The target is the ribonuclease P protein component from Chromatiaceae.

Target sequence: MRKAERDSPCKRRGADRSFPKSARLISSKAFRDVFAESITNSDPFFVVRARPNLAETARLGIAVSKKCARRSVDRSRIKRIIRESFRWVRNDLPVMDYVVIARHAAVKRTNPRLFESLRSHWTKFSEPDA

Starting nanobody (both chains numbered sequentially): QVQLQESGGGLVQPGGSLRLSCAASGTTFRLGTAGWYRQAPGKERELVASILPGDRTGYAESVEGRFTISRDNVKNTLYLQMNSLKPEDTAMYYCRDLYSGSWGQGTQVTVSS

Modelled complex:
Amino acid sequence: MRKAERDSPCKRRGADRSFPKSARLISSKAFRDVFAESITNSDPFFVVRARPNLAETARLGIAVSKKCARRSVDRSRIKRIIRESFRWVRNDLPVMDYVVIARHAAVKRTNPRLFESLRSHWTKFSEPDA
Amino acid sequence: QVQLQESGGGLVQPGGSLRLSCAASGTTFRLGTAGWYRQAPGKERELVASILPGDRTGYAESVEGRFTISRDNVKNTLYLQMNSLKPEDTAMYYCRDLYSGSWGQGTQVTVSS
Repeated sequence: MRKAERDSPCKRRGADRSFPKSARLISSKAFRDVFAESITNSDPFFVVRARPNLAETARLGIAVSKKCARRSVDRSRIKRIIRESFRWVRNDLPVMDYVVIARHAAVKRTNPRLFESLRSHWTKFSEPDA
Repeated sequence: QVQLQESGGGLVQPGGSLRLSCAASGTTFRLGTAGWYRQAPGKERELVASILPGDRTGYAESVEGRFTISRDNVKNTLYLQMNSLKPEDTAMYYCRDLYSGSWGQGTQVTVSS
């Protein structure tokens, strides 16, 4: 079990690629707050809504409905891709709650294309415009 | 770690205006990833306004149209212009660098007749 990142005084890029419970958006209230008041980025595959939080880290919520992806395997694949993309960048993201909503067009899109889409979304929150 | 110091709070009558400032030292307020929060007595701290890269802003419903968040990257300072103040705006106001997660010490705003 890796413990190094929990002992650091601040989050480090590239050193902590875990996805602990503290980085998960769990409560119904937290989801409602993001949906009620958030900053939104959208492309054909995903909508990302984000709202500053009171926690010490970025947190991720995922919405992949049966209307978006009828088959359970498709929903699982899309959720896994979302979690994996977030895991790689979460320590570089502002301390906000992020809800990623999958759109139907994501179902037939390849994994590399979905990762590219999500990376573009994360960049809009984590890097200043040049 | 970023050091943040709020100023500009005070006592004001309903309908009045105040401008809060948050001076940042250390790294930078880059710079588009910051927010203002408030905590009224006996209440939980809540988000008031945020500013993200590309000057994208967000506001709590209770303050939209009355408050304006802005920043000056040369002075490394975040601002909150508060107009049409109401008694329910009475709170301790905190700035926060959303990149580092650091909080300021707070500045008191009291709206009272």

The structures and binding effects described here were all computed, not measured.

Trial 1 changed R to Y at position 56 (CDR2) and L to V at position 98 (CDR3). This binder was predicted to badly underperform the starting design. Binder R56 had lain against target I39 and hydrogen-bonded to N41, while binder L98 had rested on target P52 and paired backbones with V95. The variant had no reliable docked arrangement. Valine's shorter reach may have mattered, but neither change was tested alone.

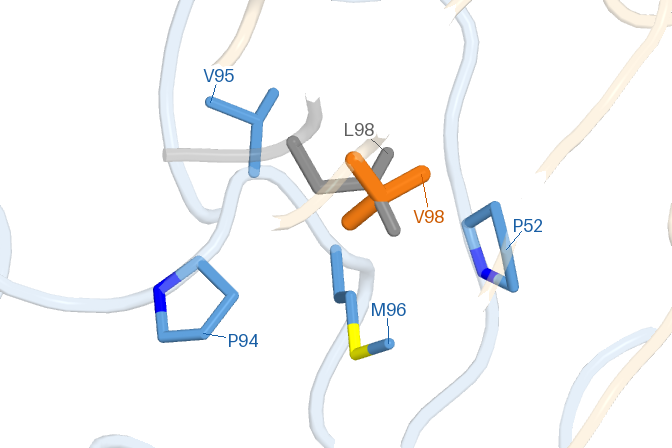
L to V at position 98 near target P52, P94, V95 and M96, with the old side chain gray, the new one orange and target residues blue. Dashes in these pictures mark polar contacts in a single prediction; some don't hold up in repeat predictions, and the text doesn't count them.

Trial 2 changed S to I at position 50 (CDR2) and Y to F at position 99 (CDR3). The variant was expected to bind less avidly than the working design, still the starting sequence. Binder I50 added target I39 and M96 to serine's contact with P52. Binder F99 settled against target D92, P94 and S126, where tyrosine had only grazed the first two. The extra packing did not explain the decline.

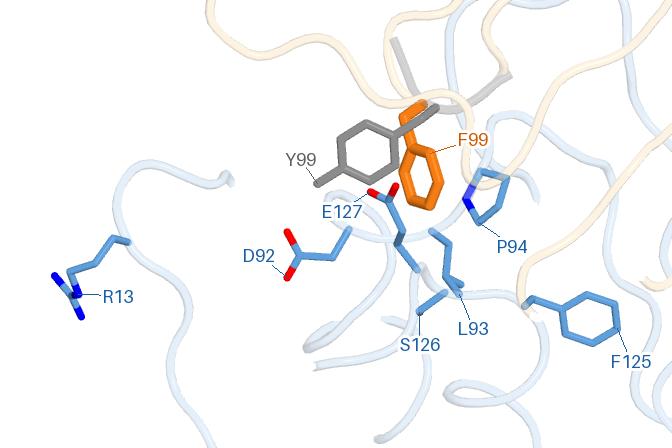
Y to F at position 99, with target D92, P94, S126 and E127.

Trial 3 changed L to W at position 52 (CDR2) and R to W at position 96 (CDR3). With these applied, predicted binding was sharply reduced, and no dependable complex emerged. Binder L52 had sat in a hydrophobic patch of target I39, M96 and F125, where tryptophan may have been too bulky. Binder R96 had hydrogen-bonded to the backbone of target loop residues N53 and A55, a job poorly suited to a rigid ring with one donor.

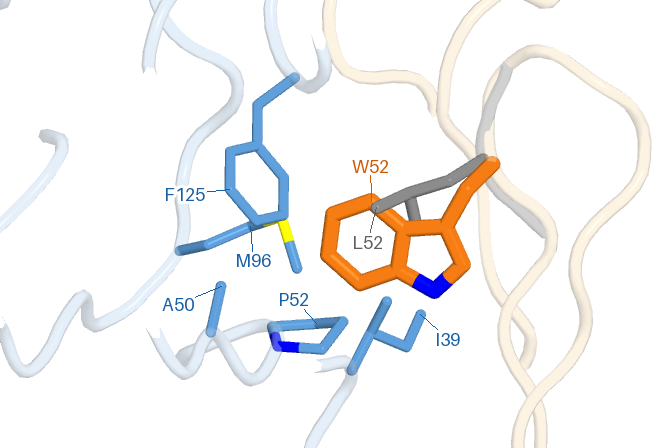
L to W at position 52, laid onto the earlier pose, with target I39, P52, M96 and F125.

Trial 4 changed G to N at position 58 (CDR2) and Y to K at position 99. The result was a gain in predicted affinity. Binder N58 leaned on target I39, which glycine had hardly reached, and binder K99 formed a salt bridge with E127 in the target's C-terminal tail. A flexible cation plausibly suited these acidic surroundings better than a ring, though either change could have driven the gain. Both entered the working design.

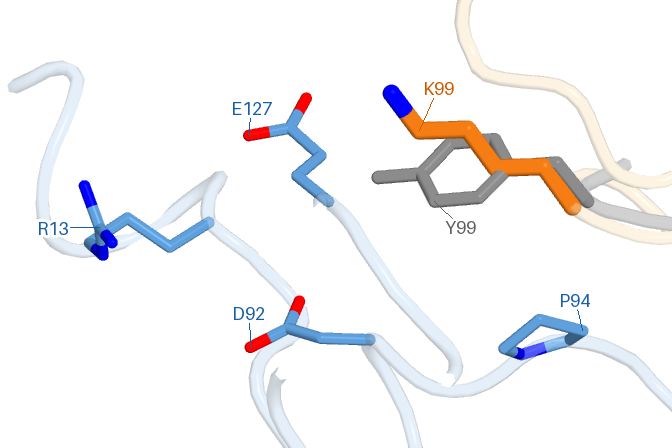
Y to K at position 99, with target D92, P94 and E127.

Trial 5 changed L to F at position 31 (CDR1) and R to P at position 56. Computed affinity decreased relative to the working design. Binder F31 gained a contact with target P128, whereas leucine had just brushed E127. Binder R56, however, had been hydrogen-bonding to target N41 and the T40 backbone, and proline kept no lasting contact. Letting go of that strand, or stiffening CDR2, may have outweighed the new packing.

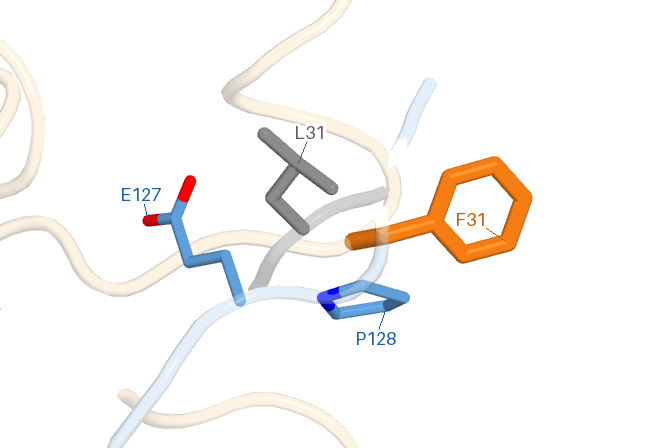
L to F at position 31, with target E127 and P128.

Trial 6 changed R to V at position 96 and L to D at position 98. Carrying these, the binder was predicted to lose much of its affinity, and it could not be placed convincingly. A valine side chain could not replace binder R96's hydrogen bonds to the target's N53 and A55 backbone. Aspartate put a charge where binder L98 had covered the nonpolar ring of target P52, probably at a high cost in shedding water.

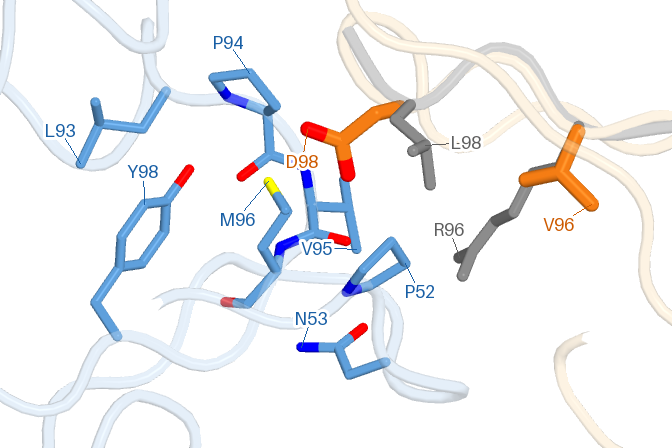
R to V at position 96 and L to D at position 98, laid onto the earlier pose, with target P52, N53, V95 and M96.

Trial 7 changed P to N at position 53 (CDR2), R to M at position 96 and K to R at position 99. This binder was modelled as far weaker than the working design, with no trustworthy docking. Binder P53 had lain against target P128, and binder K99 had paired with target E127. Arginine preserved that positive charge, whereas methionine at 96 offered length without hydrogen-bond donors, making it the likelier culprit.

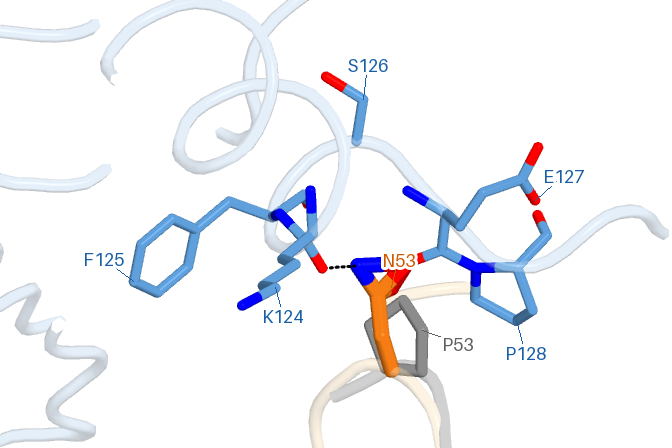
P to N at position 53, with target F125, S126, E127 and P128.

Trial 8 changed Y to R at position 59 (CDR2), L to H at position 98 and G to F at position 101 (CDR3). The variant was expected to bind much less avidly than the working design, and its position on the target was uncertain. Binder Y59 and G101 had only skimmed target E37 and V95, respectively. Although binder R96 remained, a polar ring at 98 and a bulky one at 101 may have disturbed the backbone pairing with target V95.

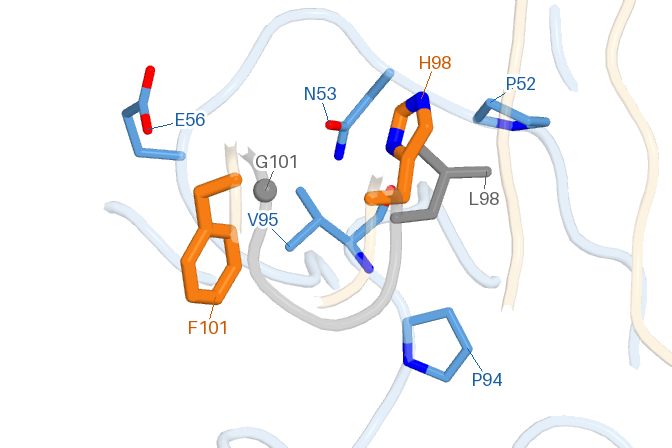
L to H at position 98 and G to F at position 101, with target P52, N53, P94 and V95.

Trial 9 changed L to I at position 31, R to W at position 96 and L to E at position 98. With these applied, predicted binding dropped steeply, leaving no credible complex. Binder L31 had been marginal, just reaching target E127. The damage more likely came from CDR3, which lost its donors to the target's N53 and A55 backbone and gained an acid where leucine had met target P52.

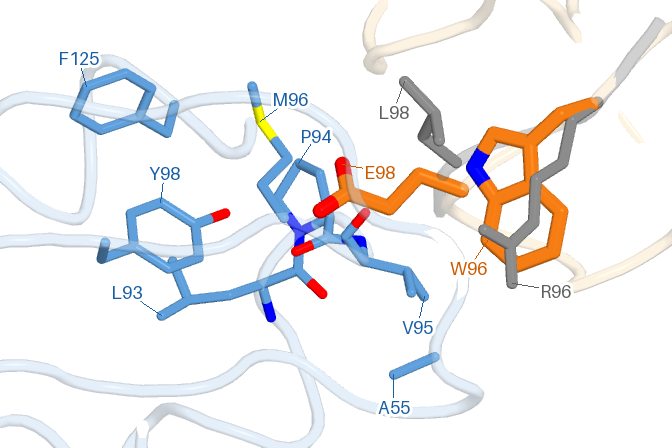
R to W at position 96 and L to E at position 98, laid onto the earlier pose, with target A55, P94, V95 and M96.

Trial 10 changed L to I at position 31, R to L at position 56 and Y to F at position 59. Predicted affinity came out about level, and the working design was kept. Binder I31 made no persistent contact, and binder F59 grazed target E37 as tyrosine had. Binder L56 traded arginine's hydrogen bonds for packing against target I39. Those bonds therefore looked replaceable by nonpolar contact, which proline had not supplied.

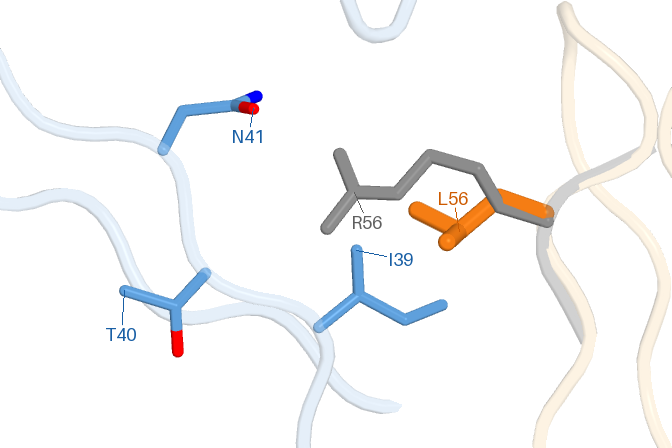
R to L at position 56, with target I39, T40 and N41.

Trial 11 changed T to A at position 33 (CDR1) and R to W at position 96. Against the working design, computed affinity decreased greatly, and no well-defined binding mode remained. Binder T33 had rested on target P94, so alanine may have thinned that contact. With binder L98 untouched and only this small accompanying change, suspicion fell mainly on the loss of binder R96 and its grip on the target backbone.

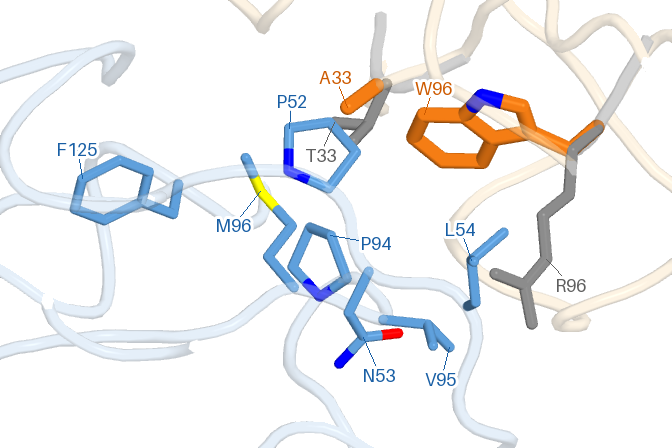
T to A at position 33 and R to W at position 96, laid onto the earlier pose, with target P52, N53, P94 and V95.

Trial 12 changed Y to E at position 59, L to W at position 98 and K to A at position 99. With this set, affinity was predicted to fall a long way, and the docking was unreliable. Alanine removed the charge that had paired with target E127, and glutamate put an acid near target E37. Tryptophan may also have overfilled binder L98's place beside target P52 and V95. Any of the three could have contributed.

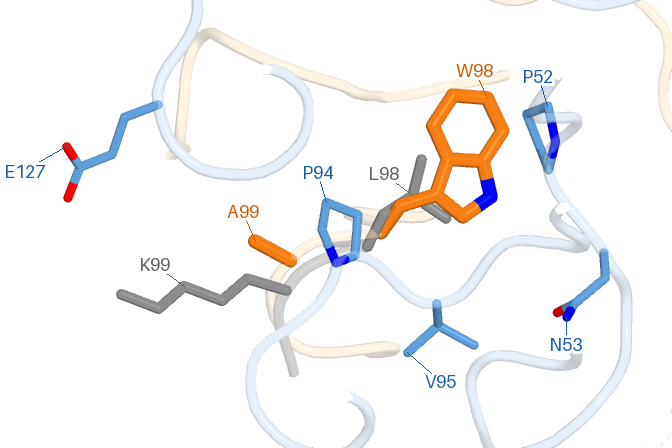
L to W at position 98 and K to A at position 99, with target P52, P94, V95 and E127.

Trial 13 changed L to H at position 52 and G to R at position 54 (CDR2). This binder was predicted to outbind the working design. Binder H52 kept leucine's contacts with target I39 and M96 and exchanged F125 for P52, suggesting that a compact ring fitted the patch. Binder R54 reached target D129, where glycine had held nothing. That contact was packing rather than a salt bridge, though a cation may have suited the acidic tail. Both changes were carried forward.

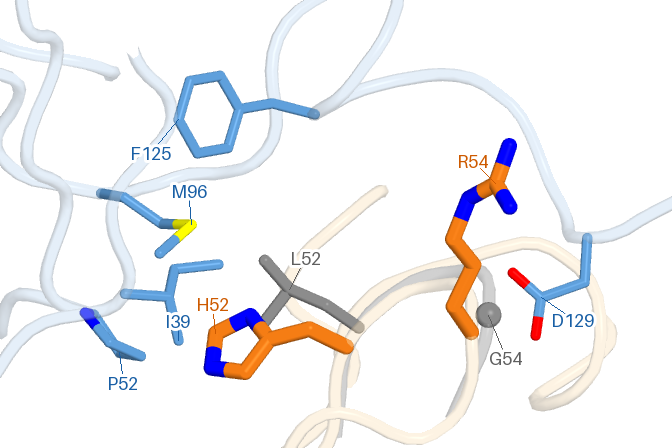
L to H at position 52 and G to R at position 54, with target I39, P52, M96, F125 and D129.

Trial 14 changed R to Y at position 96 and L to I at position 98. The variant was expected to bind far less avidly than the working design, and it found no convincing placement. Tyrosine's single hydroxyl was probably a poor substitute for binder R96's bonds to both target N53 and A55. Isoleucine stayed hydrophobic but branched closer to the backbone that had paired with target V95.

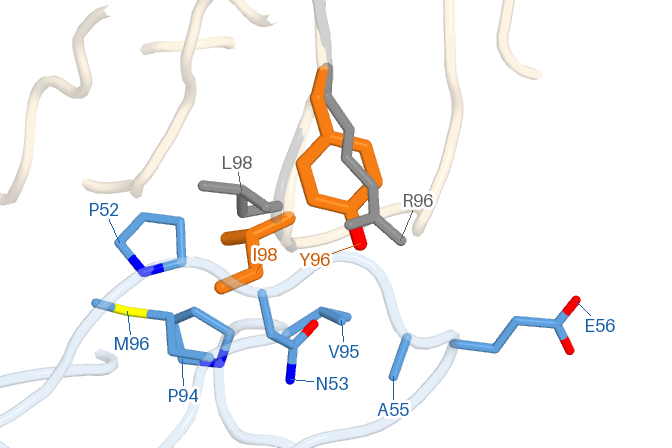
R to Y at position 96 and L to I at position 98, laid onto the earlier pose, with target P52, N53, A55 and V95.

Trial 15 changed H to V at position 52 and L to I at position 98. With these applied, predicted binding was greatly reduced, although the binder still docked. Binder I98 kept the backbone bond to target V95 and touched P52, P94 and V95, and binder R54 gained a salt bridge with target E127. Binder V52, however, held only target I39, losing P52 and M96. An underfilled patch was a plausible cause, though isoleucine could not be cleared.

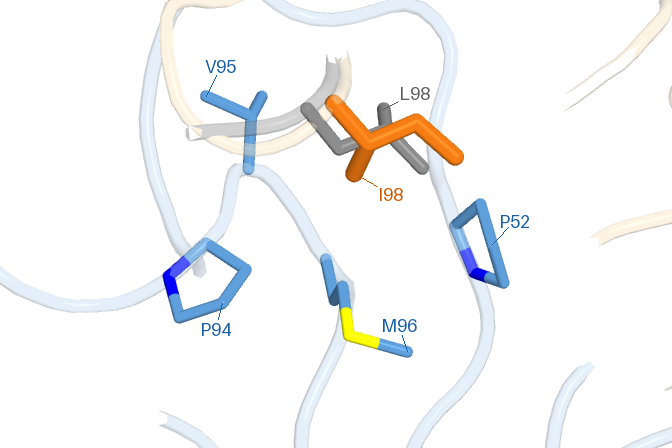
L to I at position 98, with target P52, P94, V95 and M96.

Trial 16 changed G to D at position 32 (CDR1), T to S at position 33 and N to I at position 58. Predicted affinity improved over the working design. Binder D32 met target P128, where glycine had made no stable contact, and binder S33 stayed on target P94. Binder I58 spread across target E37, S38 and I39, whereas asparagine had by then touched just S38. Elsewhere, binder K99 gained a hydrogen bond to the target's S126 backbone, and binder E61 lost its backbone bond to target E37. Broader coverage may have helped, and all three changes were kept.

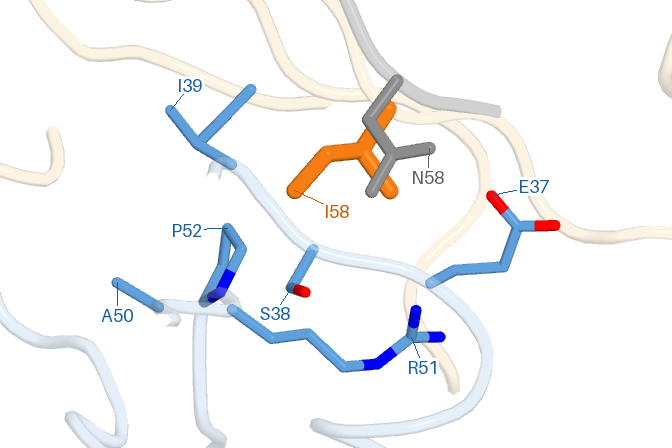
N to I at position 58, with target E37, S38 and I39.

That variant was the best overall, predicted to bind far better than the start: QVQLQESGGGLVQPGGSLRLSCAASGTTFRLDSAGWYRQAPGKERELVASIHPRDRTIYAESVEGRFTISRDNVKNTLYLQMNSLKPEDTAMYYCRDLKSGSWGQGTQVTVSS

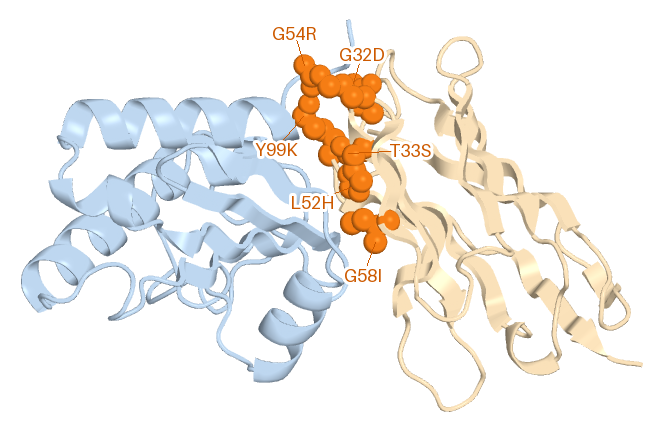
The whole final complex, with the target pale blue, the binder pale orange and side chains that differ from the start as orange spheres.

For this target, the predictions favored keeping two CDR3 anchors: binder R96, donating hydrogen bonds to the target's N53 and A55 backbone, and binder L98, covering target P52 and pairing backbones with V95. Every variant that replaced either fared far worse, though always alongside other changes. The binder's framework, never varied, added Y37, R45 and W103 around target L54, and L47 against target R51 and P52.

Around these, the predictions favored a medium-sized side chain such as histidine at binder 52, spanning target I39, P52 and M96, and isoleucine at 58 along target E37 to I39. Binder 56 accepted either arginine's hydrogen bonding or leucine's packing, and a small serine or threonine served at 33 against target P94. Near the target's acidic tail, the best design had binder R54 and K99, whose final hydrogen bonds involved backbone atoms rather than salt bridges, with D32 against target P128.

The predictions argued against removing arginine's donors at binder 96, charge or bulk at 98, proline at 56, and either valine or tryptophan at 52, with the caveat that each was seen only in combination. They also gave no reason to chase extra hydrophobic contact for its own sake.